Researcher: The site on this heme-binding protein from Frankia is mostly helical, with aromatic and aliphatic side chains lying among charged ones. An antibody has to cover the greasy parts without stranding polar groups away from water.

The target sequence is: MTVSLEDARRIIAAGERYAIHLGQPVNLAVVDHAGILVAHVRMDNARLGTVDISVDRACAARASALPSRLVNHTGGELGGGEPGDDGWFRPSSAAGSGLTGAVPLWRNGLIVGAVGVSGGPTPHDEAIARAAAAAY

The starting antibody Fv is: VH: EVQLEESGPELVKPGASVKISCKASGYTSTLDLSNWLRQKPGQGLEWIGWVYQDLTGYNEKFKDKATLTADTSSSIVYMHLSSLTSDDNAVYFCTRTPPTDDYSYWGEGTLLTVSS VL: DILMTQTPLSLPVSLGDQASISCRSSQSSQNSRGLYSLEWYLQKPGQSPTLLIYKFSNRASGVPDRFSGSGSGTDFTLKISRVEAEDLGVYYCFQIGPGQYTFGAGTKLEVK

Computed backbone of the complex, before any changes:
């Protein structure tokens, strides 16, 4: 079971609406249950270099939702980013704030994908990601 | 029908704090983007900040004056104003934008009077 | 900060006249960034603002056809084709865009 293109379009449209209400241009990315990109939108004037960050955030949110027994040769460590660095390529799951700019997507208790958002301050990116995910 | 009910008028002394509430009814409001604004007597509207669940953003002018919170289980958002002076005399409005709407609903306003 | 210039500040009219109110954003007269939304509000005395126009030109539910919004770039206009007594009050524009989240100073529409 995985997020469909139709779902991804609805998710992204909801995120864009909230981004517009916040006055915050962003990139939004939806990945499927395997971490493969389904859809991506770049809003006009989104900050340079945040296309890849939105995708990486979606992938990280999906990865952090997997059961730990599926992580074999990594020593239990997921990829990481440093808090407060605009060059984030993968957020740390140990961050004290808990804000990642990305939300996993669930159906019937199973991971079906994730949405990632990048372009503004972390609270803006997180709010947009939550609003997008709620449209699923 | 969507309705926003703000708490009633407040009369306080300089230096006090106040907490203003905004309750939504007519729909479930866990997904609203909520805003607070004020209007001083005879003046225009000033934006204070937004709240969405446990997330907030502030106009820099108000970041040391206002604290916004939401109680999604009761459909109420709150604004706490601190260190009040007569410069804070205004009507304070809440707005709420449901996730299905392209525009906001407005509360009727809360009159705040700070007097010595 | 970004300024929102609203003109005129006072607009005396006779009932039945056409009225026109302008709103201009000070950000980027070169138009390097666009607005996501521009809204128009009417505030009648002793009341909260009421939405008239959202997303530049869409009338909110229940708003009469005599109200129309137009404009592009940094310049926007609200028109009232025939002013009625219930239209009197203060009109505000509100802009949302990258780095833009501001109200205009208001235009008071009043009888001559």
């Amino acid at each position: 079971m995985t997020v469909s293109l139709e779902d991804a379009r609805r998710i992204i449209a909801a995120g864009e609406r909230y981004a517009i209400h916040l006055g915050q241009p962003v990139n939004l990315a939806v990945v499927d249950h395997a971490g493969i990109l389904v859809a991506h939108v770049r809003m006009d004037n989104a900050r340079l270099g945040t296309v890849d960050i939105s995708v990486d955030r979606a992938c990280a949110a999906r990865a952090s939702a997997l059961p730990s027994r599926l992580v074999n040769h990594t020593g239990g460590e997921l990829g990481g980013g440093e808090p407060g660095d605009d060059g984030w390529f993968r957020p740390s799951s140990a961050a004290g704030s808990g804000l990642t700019g990305a939300v996993p997507l669930w159906r019937n208790g199973l991971i079906v994908g994730a949405v990632g958002v990048s372009g503004g301050p972390t609270p803006h990116d997180e709010a947009i990601a939550r609003a997008a995910a709620a449209a699923y | 029908e969507v309705q926003l009910e703000e708490s009633g008028p407040e009369l306080v002394k300089p230096g006090a704090s106040v907490k203003i509430s905004c309750k939504a009814s007519g729909y479930t409001s866990t997904l609203d983007l909520s805003n607070w604004l004020r209007q001083k007597p005879g003046q225009g509207l000033e934006w204070i900040g937004w709240v969405y669940q446990d997330l907030t953003g502030y106009n820099e002018k108000f970041k040391d004056k206002a604290t916004l919170t939401a109680d999604t289980s009761s459909s109420i958002v709150y604004m706490h104003l601190s260190s009040l002076t007569s410069d804070d005399n205004a009507v304070y409005f809440c707005t709420r934008t449901p996730p299905t709407d392209d525009y906001s609903y407005w509360g009727e306003g809360t009159l705040l009077t700070v007097s010595s | 900060d970004i300024l929102m210039t609203q003109t005129p500040l006072s607009l005396p009219v006779s009932l039945g006249d056409q009225a026109s109110i302008s709103c201009r954003s000070s950000q980027s007269s070169q138009n390097s960034r666009g607005l996501y939304s521009l809204e128009w509000y009417l505030q009648k005395p002793g009341q909260s603002p009421t939405l008239l126009i959202y997303k530049f030109s869409n009338r909110a539910s229940g708003v009469p056809d005599r109200f129309s919004g137009s404009g592009s770039g940094t310049d926007f206009t609200l028109k009232i084709s025939r002013v009625e007594a219930e239209d009197l009050g203060v009109y505000y524009c509100f802009q949302i865009g990258p780095g833009q989240y501001t109200f205009g100073a208001g235009t008071k529409l009043e009888v001559k």

Modeller: Every structure and binding effect here is computed rather than measured. Antibody residues carry HC or LC, for heavy or light chain, and unprefixed residues are the target's. Numbering is sequential along each chain, not by an antibody scheme.

At the start, HC Trp50, HC Tyr52 and HC Leu55 in CDR-H2 gather around the target's Ala127, while HC Gln53 hydrogen-bonds to Arg130 and HC Asp54 forms a salt bridge with it. HC Leu33, HC Thr97, LC Ile96 and LC Tyr101 surround His21, and HC Asp102 pairs with Arg17.

Researcher: I'm tempted to drop HC Thr97Ile, in CDR-H3. Would that mean missing a better binder?

Modeller: Yes, keep it; it is predicted to bind better. Both side chains rest against His21. Isoleucine retains threonine's branched shape but replaces the hydroxyl with hydrocarbon, which probably suits the histidine ring better. This variant becomes the parent sequence, meaning the best design so far, on which each trial builds and against which it is judged.

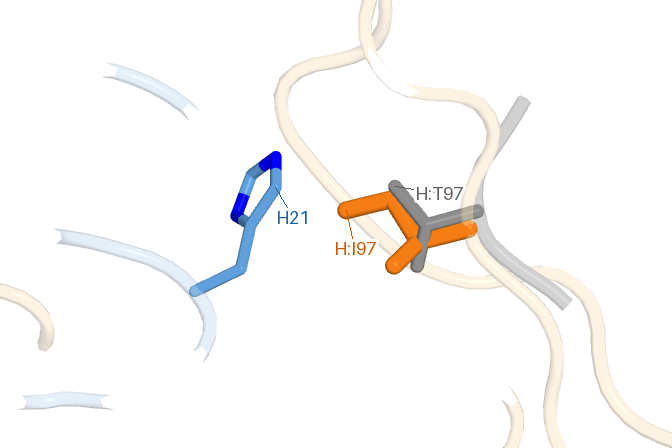
HC Thr97Ile is shown beside His21, with the old side chain gray, the new one orange and the target residue blue. Only one of the repeated predictions is pictured each time, with dashes for its possible hydrogen bonds; some don't hold up in repeat predictions, and the text doesn't count them.

Researcher: With HC Pro98Leu, would the antibody hold the target more firmly?

Modeller: No, far less firmly, by prediction. This CDR-H3 proline only grazes His21, and the variant has no reliable pose from which to read new contacts. Proline restricts the backbone, so its value may lie in shaping the loop.

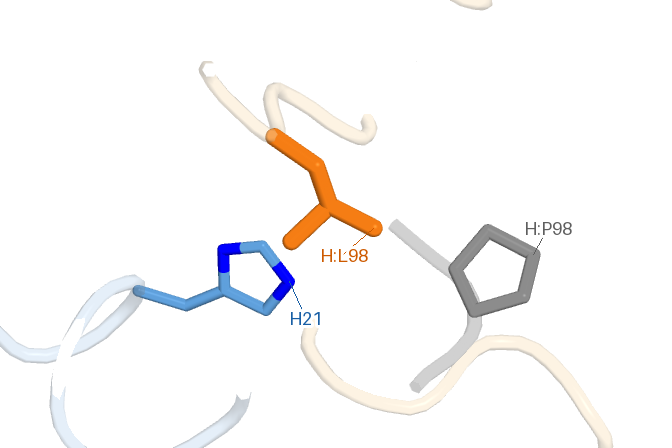
HC Pro98Leu is shown near the target's His21, with the variant laid onto the parent's pose.

Researcher: True or false: LC Arg33Lys, in CDR-L1, would outperform the parent sequence.

Modeller: False, the two are expected to roughly tie. Arginine forms a salt bridge with Glu16, whereas lysine lies against Asn45 and hydrogen-bonds to it through its own backbone. Elsewhere, LC Tyr36 gains contact with Gly23 and Pro25, but HC Trp50 loses a hydrogen bond to His124. The gains and losses may cancel, and arginine stays.

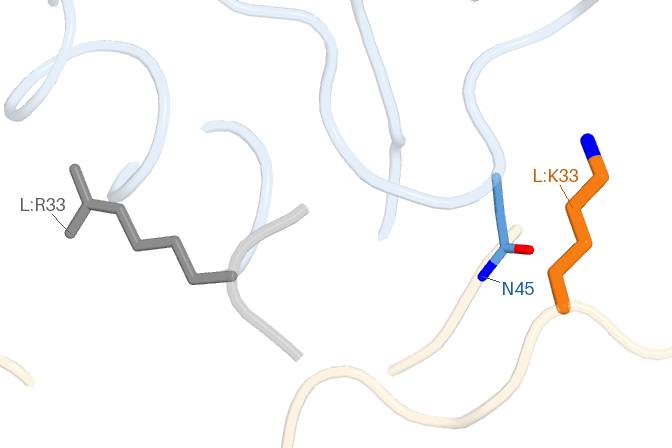
LC Arg33Lys is shown with the target's Asn45, with the old binder laid onto the new pose.

Researcher: Estimate whether HC Pro99Leu improves, impairs or maintains binding.

Modeller: It is predicted to impair binding severely. This CDR-H3 proline sits against Tyr18, and its backbone hydrogen-bonds to Arg17. The leucine variant cannot be placed with confidence. A more flexible backbone and a bulkier side chain could disturb both contacts.

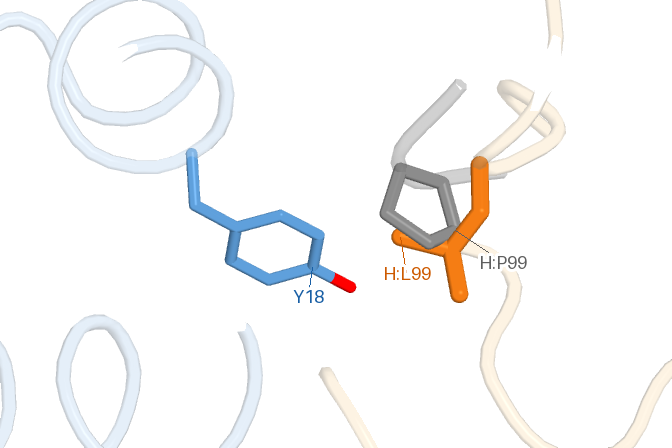
HC Pro99Leu is shown by the target's Tyr18, with the variant superimposed on the parent's pose.

Researcher: Where does HC Leu33Gln, in CDR-H1, stand relative to the parent sequence?

Modeller: Far behind in predicted binding. The leucine nestles among Tyr18, His21 and Leu22, with a hydrogen bond from its backbone to Tyr18. No dependable pose emerges for glutamine. My inference is that an amide in this largely nonpolar spot gives up water without finding good partners.

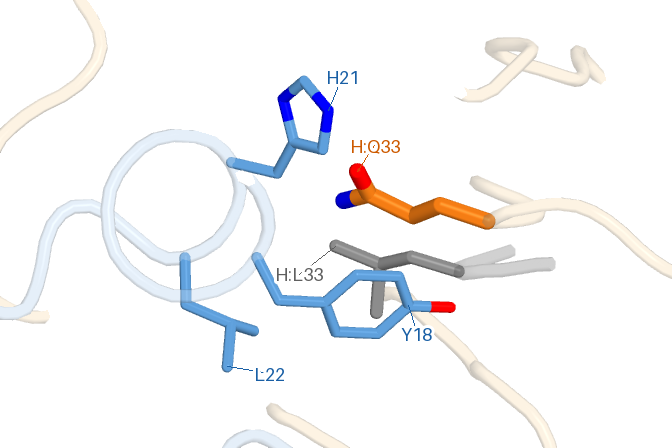
HC Leu33Gln is overlaid on the parent's pose among the target's Tyr18, His21 and Leu22.

Researcher: Does LC Ser32Arg bind less well than the parent sequence?

Modeller: Yes, much less well in the predictions. The small CDR-L1 serine touches Met43, and the arginine variant's placement is uncertain. A long, charged side chain may be hard to accommodate there.

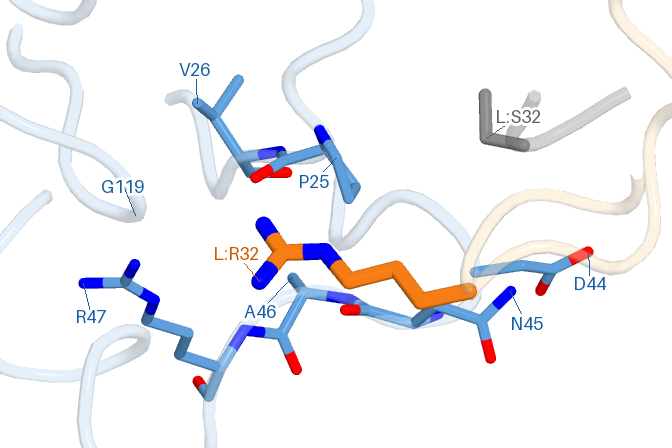
LC Ser32Arg is overlaid on the parent's pose near target residues including Pro25, Asp44, Asn45 and Arg47.

Researcher: Would I miss a better binder by leaving out HC Asp32Ser?

Modeller: No, drop it; computed binding declines sharply. This CDR-H1 aspartate only brushes Tyr18, and the serine variant yields no trustworthy pose, so the contacts don't explain the loss. The aspartate might support the loop that presents HC Leu33.

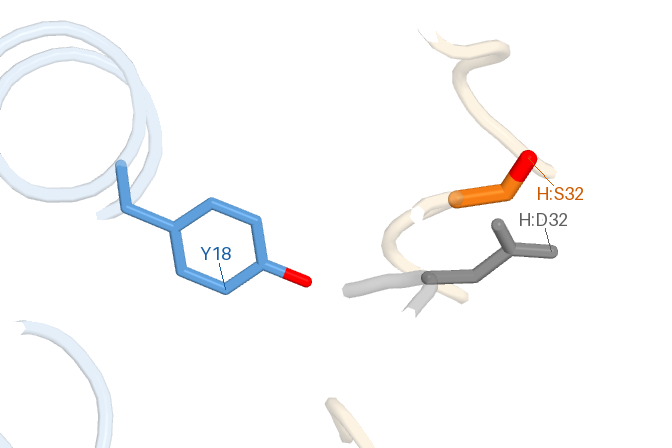
HC Asp32Ser is shown near the target's Tyr18, with the variant placed on the parent's pose.

Researcher: If the design carried HC Ile97Met, would it grip the target more firmly?

Modeller: No, less firmly, as modelled. Methionine keeps isoleucine's contact with His21 and adds both packing and a backbone hydrogen bond with Tyr18. LC Tyr36 also reaches Gly23, Pro25 and Met43, but the backbone of HC Asp101 loses its hydrogen bond to His21. That loss, or the cost of ordering a flexible side chain, may outweigh the added contacts. Isoleucine stays.

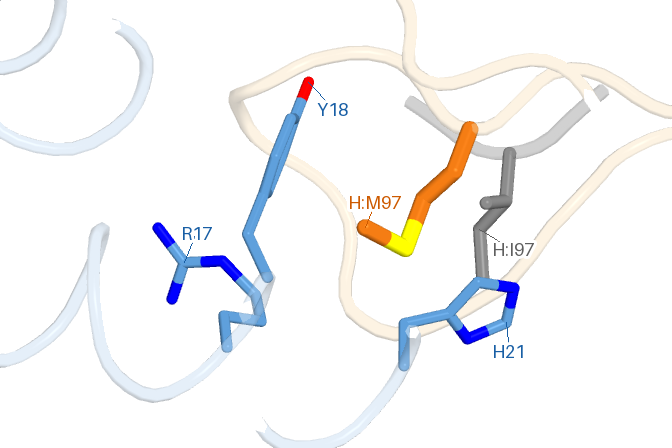
HC Ile97Met is shown with the target's Arg17, Tyr18 and His21.

Researcher: True or false: LC Asn31Phe would beat the parent sequence at binding the target.

Modeller: True, it is predicted to bind better. Asparagine at this CDR-L1 position touches only Ile20. Phenylalanine spreads across Ile20, Gly23, Gln24, Pro25 and Met43, and its backbone hydrogen-bonds to that of Asp44. The backbone of LC Gln30 also gains a bond to Asn45, LC Leu35 meets Ile20, and LC Pro98 meets Gly23, although HC Leu33 loses its contacts with Tyr18.

The ring plausibly covers a fairly nonpolar patch that a small amide leaves exposed. The substitution joins HC Thr97Ile in the parent sequence.

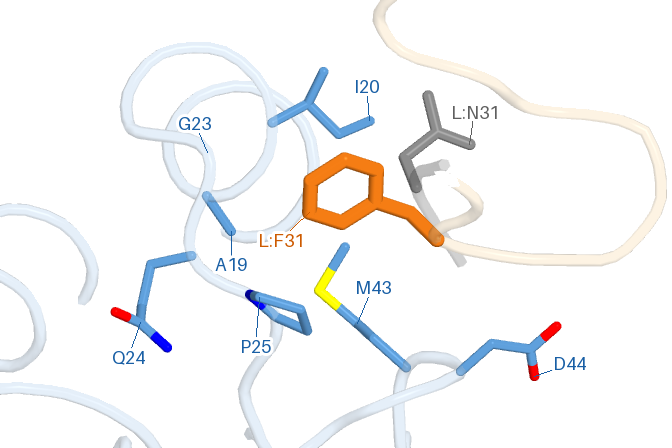
LC Asn31Phe is shown with target residues including Ile20, Gly23, Gln24, Pro25, Met43 and Asp44.

Researcher: What is your estimate for LC Ser32His + LC Gly97Pro: binding improved, impaired or maintained?

Modeller: Likely impaired, according to the prediction. The serine now just skims Asp44, and histidine finds no lasting contact. In CDR-L3, proline grazes Leu22 and Gly23 much as glycine does. Meanwhile LC Leu35 loses Ile20 and LC Pro98 loses Gly23, which suggests that the loops shift. Neither substitution can be blamed alone.

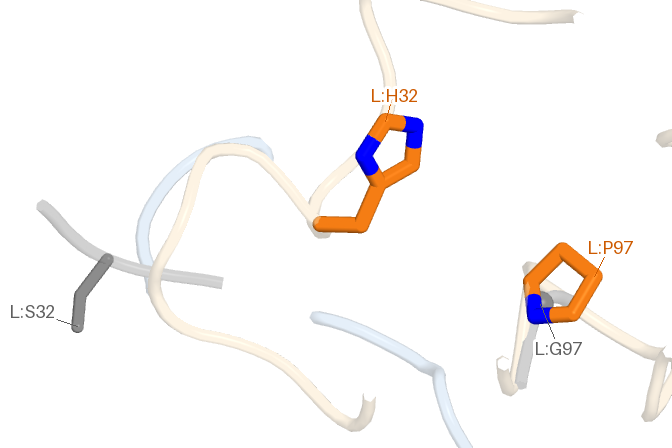
LC Ser32His + LC Gly97Pro is shown with the old binder laid onto the new pose and no target residue close enough to draw.

Researcher: Where does LC Gln30Lys + LC Ile96Leu fall against the parent sequence?

Modeller: Behind it in computed binding. In CDR-L1, lysine keeps the backbone bond to Asn45 but loses glutamine's hydrogen bond to Asp44, and no salt bridge replaces it despite the opposite charges. In CDR-L3, isoleucine touches His21, Leu22 and Gly23, while leucine reaches only His21. LC Pro98 also loses Gly23. Either substitution, or both, could be responsible.

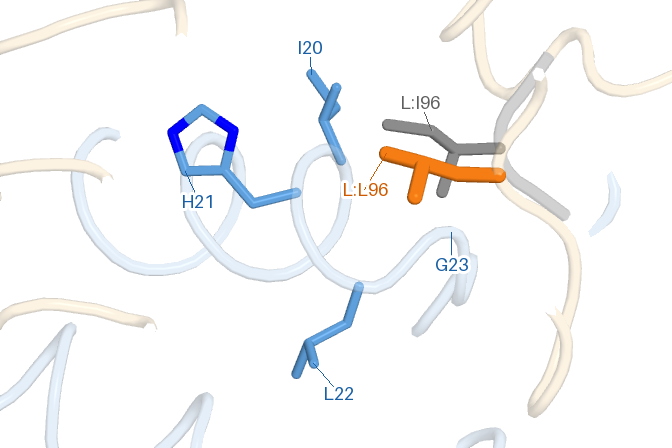
LC Ile96Leu is shown with the target's Ile20, His21, Leu22 and Gly23.

Researcher: Is HC Asp101Asn, in CDR-H3, a weaker binder than the parent sequence?

Modeller: Yes, it is expected to be weaker. Both residues hydrogen-bond to His21 through their backbone, and the only contact lost is between LC Pro98 and Gly23. Since the side chains are nearly the same size, the negative charge may matter, though the local contacts don't show how.

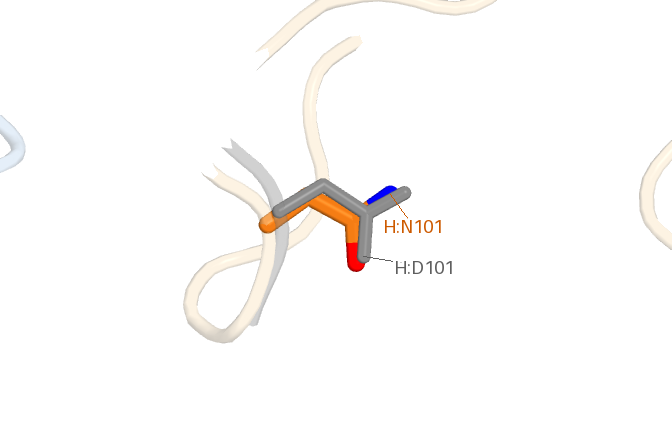
HC Asp101Asn is shown with no target residue near enough to draw.

Researcher: Suppose I cut HC Ile97Asn from the panel. Am I losing a better binder?

Modeller: No, cut it; predicted binding falls steeply. Asparagine still lies against His21, as isoleucine does, while LC Pro98 loses Gly23. That hardly explains so large a drop. Taken with threonine and methionine, it suggests that this position prefers a compact, branched hydrocarbon and that burying an amide is costly.

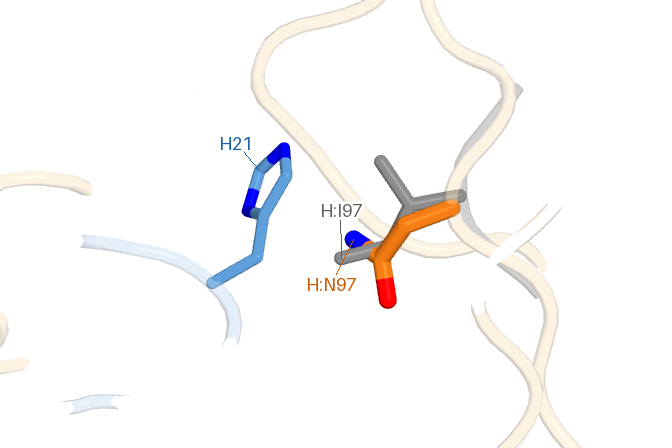
HC Ile97Asn is shown beside the target's His21.

Researcher: Would LC Ser28Lys give a firmer hold on the target?

Modeller: No, the modelled hold is weaker. Neither residue at this CDR-L1 position makes a persistent target contact, though LC Ile96 loses its contact with Gly23. An indirect effect of charge or loop shape is possible, but the cause is unclear.

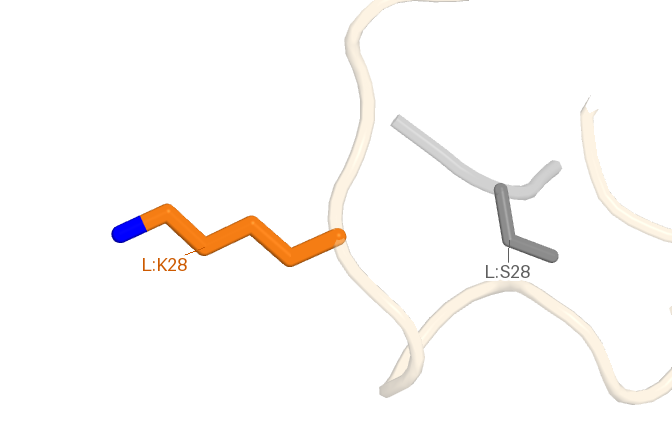
LC Ser28Lys is shown with the old binder superimposed on the new pose and no target residue within drawing range.

Researcher: True or false: HC Asp101Glu + LC Ile96Lys would outperform the parent sequence.

Modeller: True, the pair is predicted to bind better, and it is carried forward. Glutamate keeps aspartate's charge and its backbone bond to His21. Lysine gives up isoleucine's contacts with Leu22 and Gly23, but still lies along His21 and adds a hydrogen bond to that residue's backbone. LC Tyr101 moves its hydrogen bond from the backbone of His21 to that of Leu22, and LC Pro98 loses Gly23.

Lysine may be satisfying an exposed carbonyl at the end of the helix, but this trial cannot divide the credit between the two substitutions.

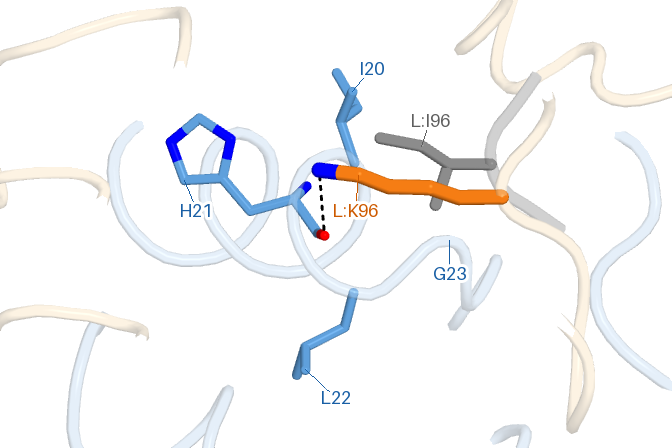
LC Ile96Lys is shown with the target's Ile20, His21, Leu22 and Gly23.

Researcher: Which design comes out best overall?

Modeller: The one carrying HC Thr97Ile + HC Asp101Glu + LC Asn31Phe + LC Ile96Lys. It is predicted to bind far better than the starting design, and its interface is modelled with confidence.

Its sequence is: VH: EVQLEESGPELVKPGASVKISCKASGYTSTLDLSNWLRQKPGQGLEWIGWVYQDLTGYNEKFKDKATLTADTSSSIVYMHLSSLTSDDNAVYFCTRIPPTEDYSYWGEGTLLTVSS VL: DILMTQTPLSLPVSLGDQASISCRSSQSSQFSRGLYSLEWYLQKPGQSPTLLIYKFSNRASGVPDRFSGSGSGTDFTLKISRVEAEDLGVYYCFQKGPGQYTFGAGTKLEVK

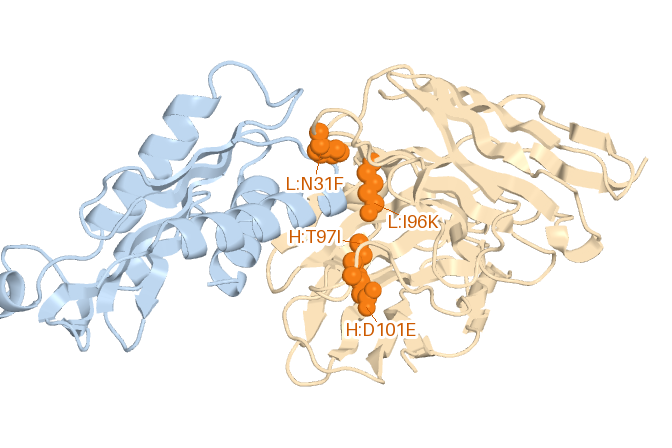
The whole final complex is shown with the target pale blue, the binder pale orange and the side chains that differ from the start as orange spheres.

Researcher: What does this target want from a binder?

Modeller: The predictions favor nonpolar packing around His21, from HC Leu33 and HC Ile97, together with hydrogen bonds to the target's backbone from LC Lys96 and LC Tyr101. That lysine is supported only in combination with the acidic HC Glu101. They also favor an aromatic ring at LC position 31 over Ile20, Pro25 and Met43, with LC Gln30 bonding to Asp44 and Asn45. The large hydrophobic residues of CDR-H2 around Ala127 and its polar partners for Arg130 persist in the best design, although no trial varies them.

The predictions argue against amides at HC positions 33, 97 and 101, methionine at HC position 97, leucine in place of either CDR-H3 proline, and long positive side chains at LC positions 28 and 32. They also favor keeping HC Asp32, since a residue that scarcely meets the target can still be costly to replace.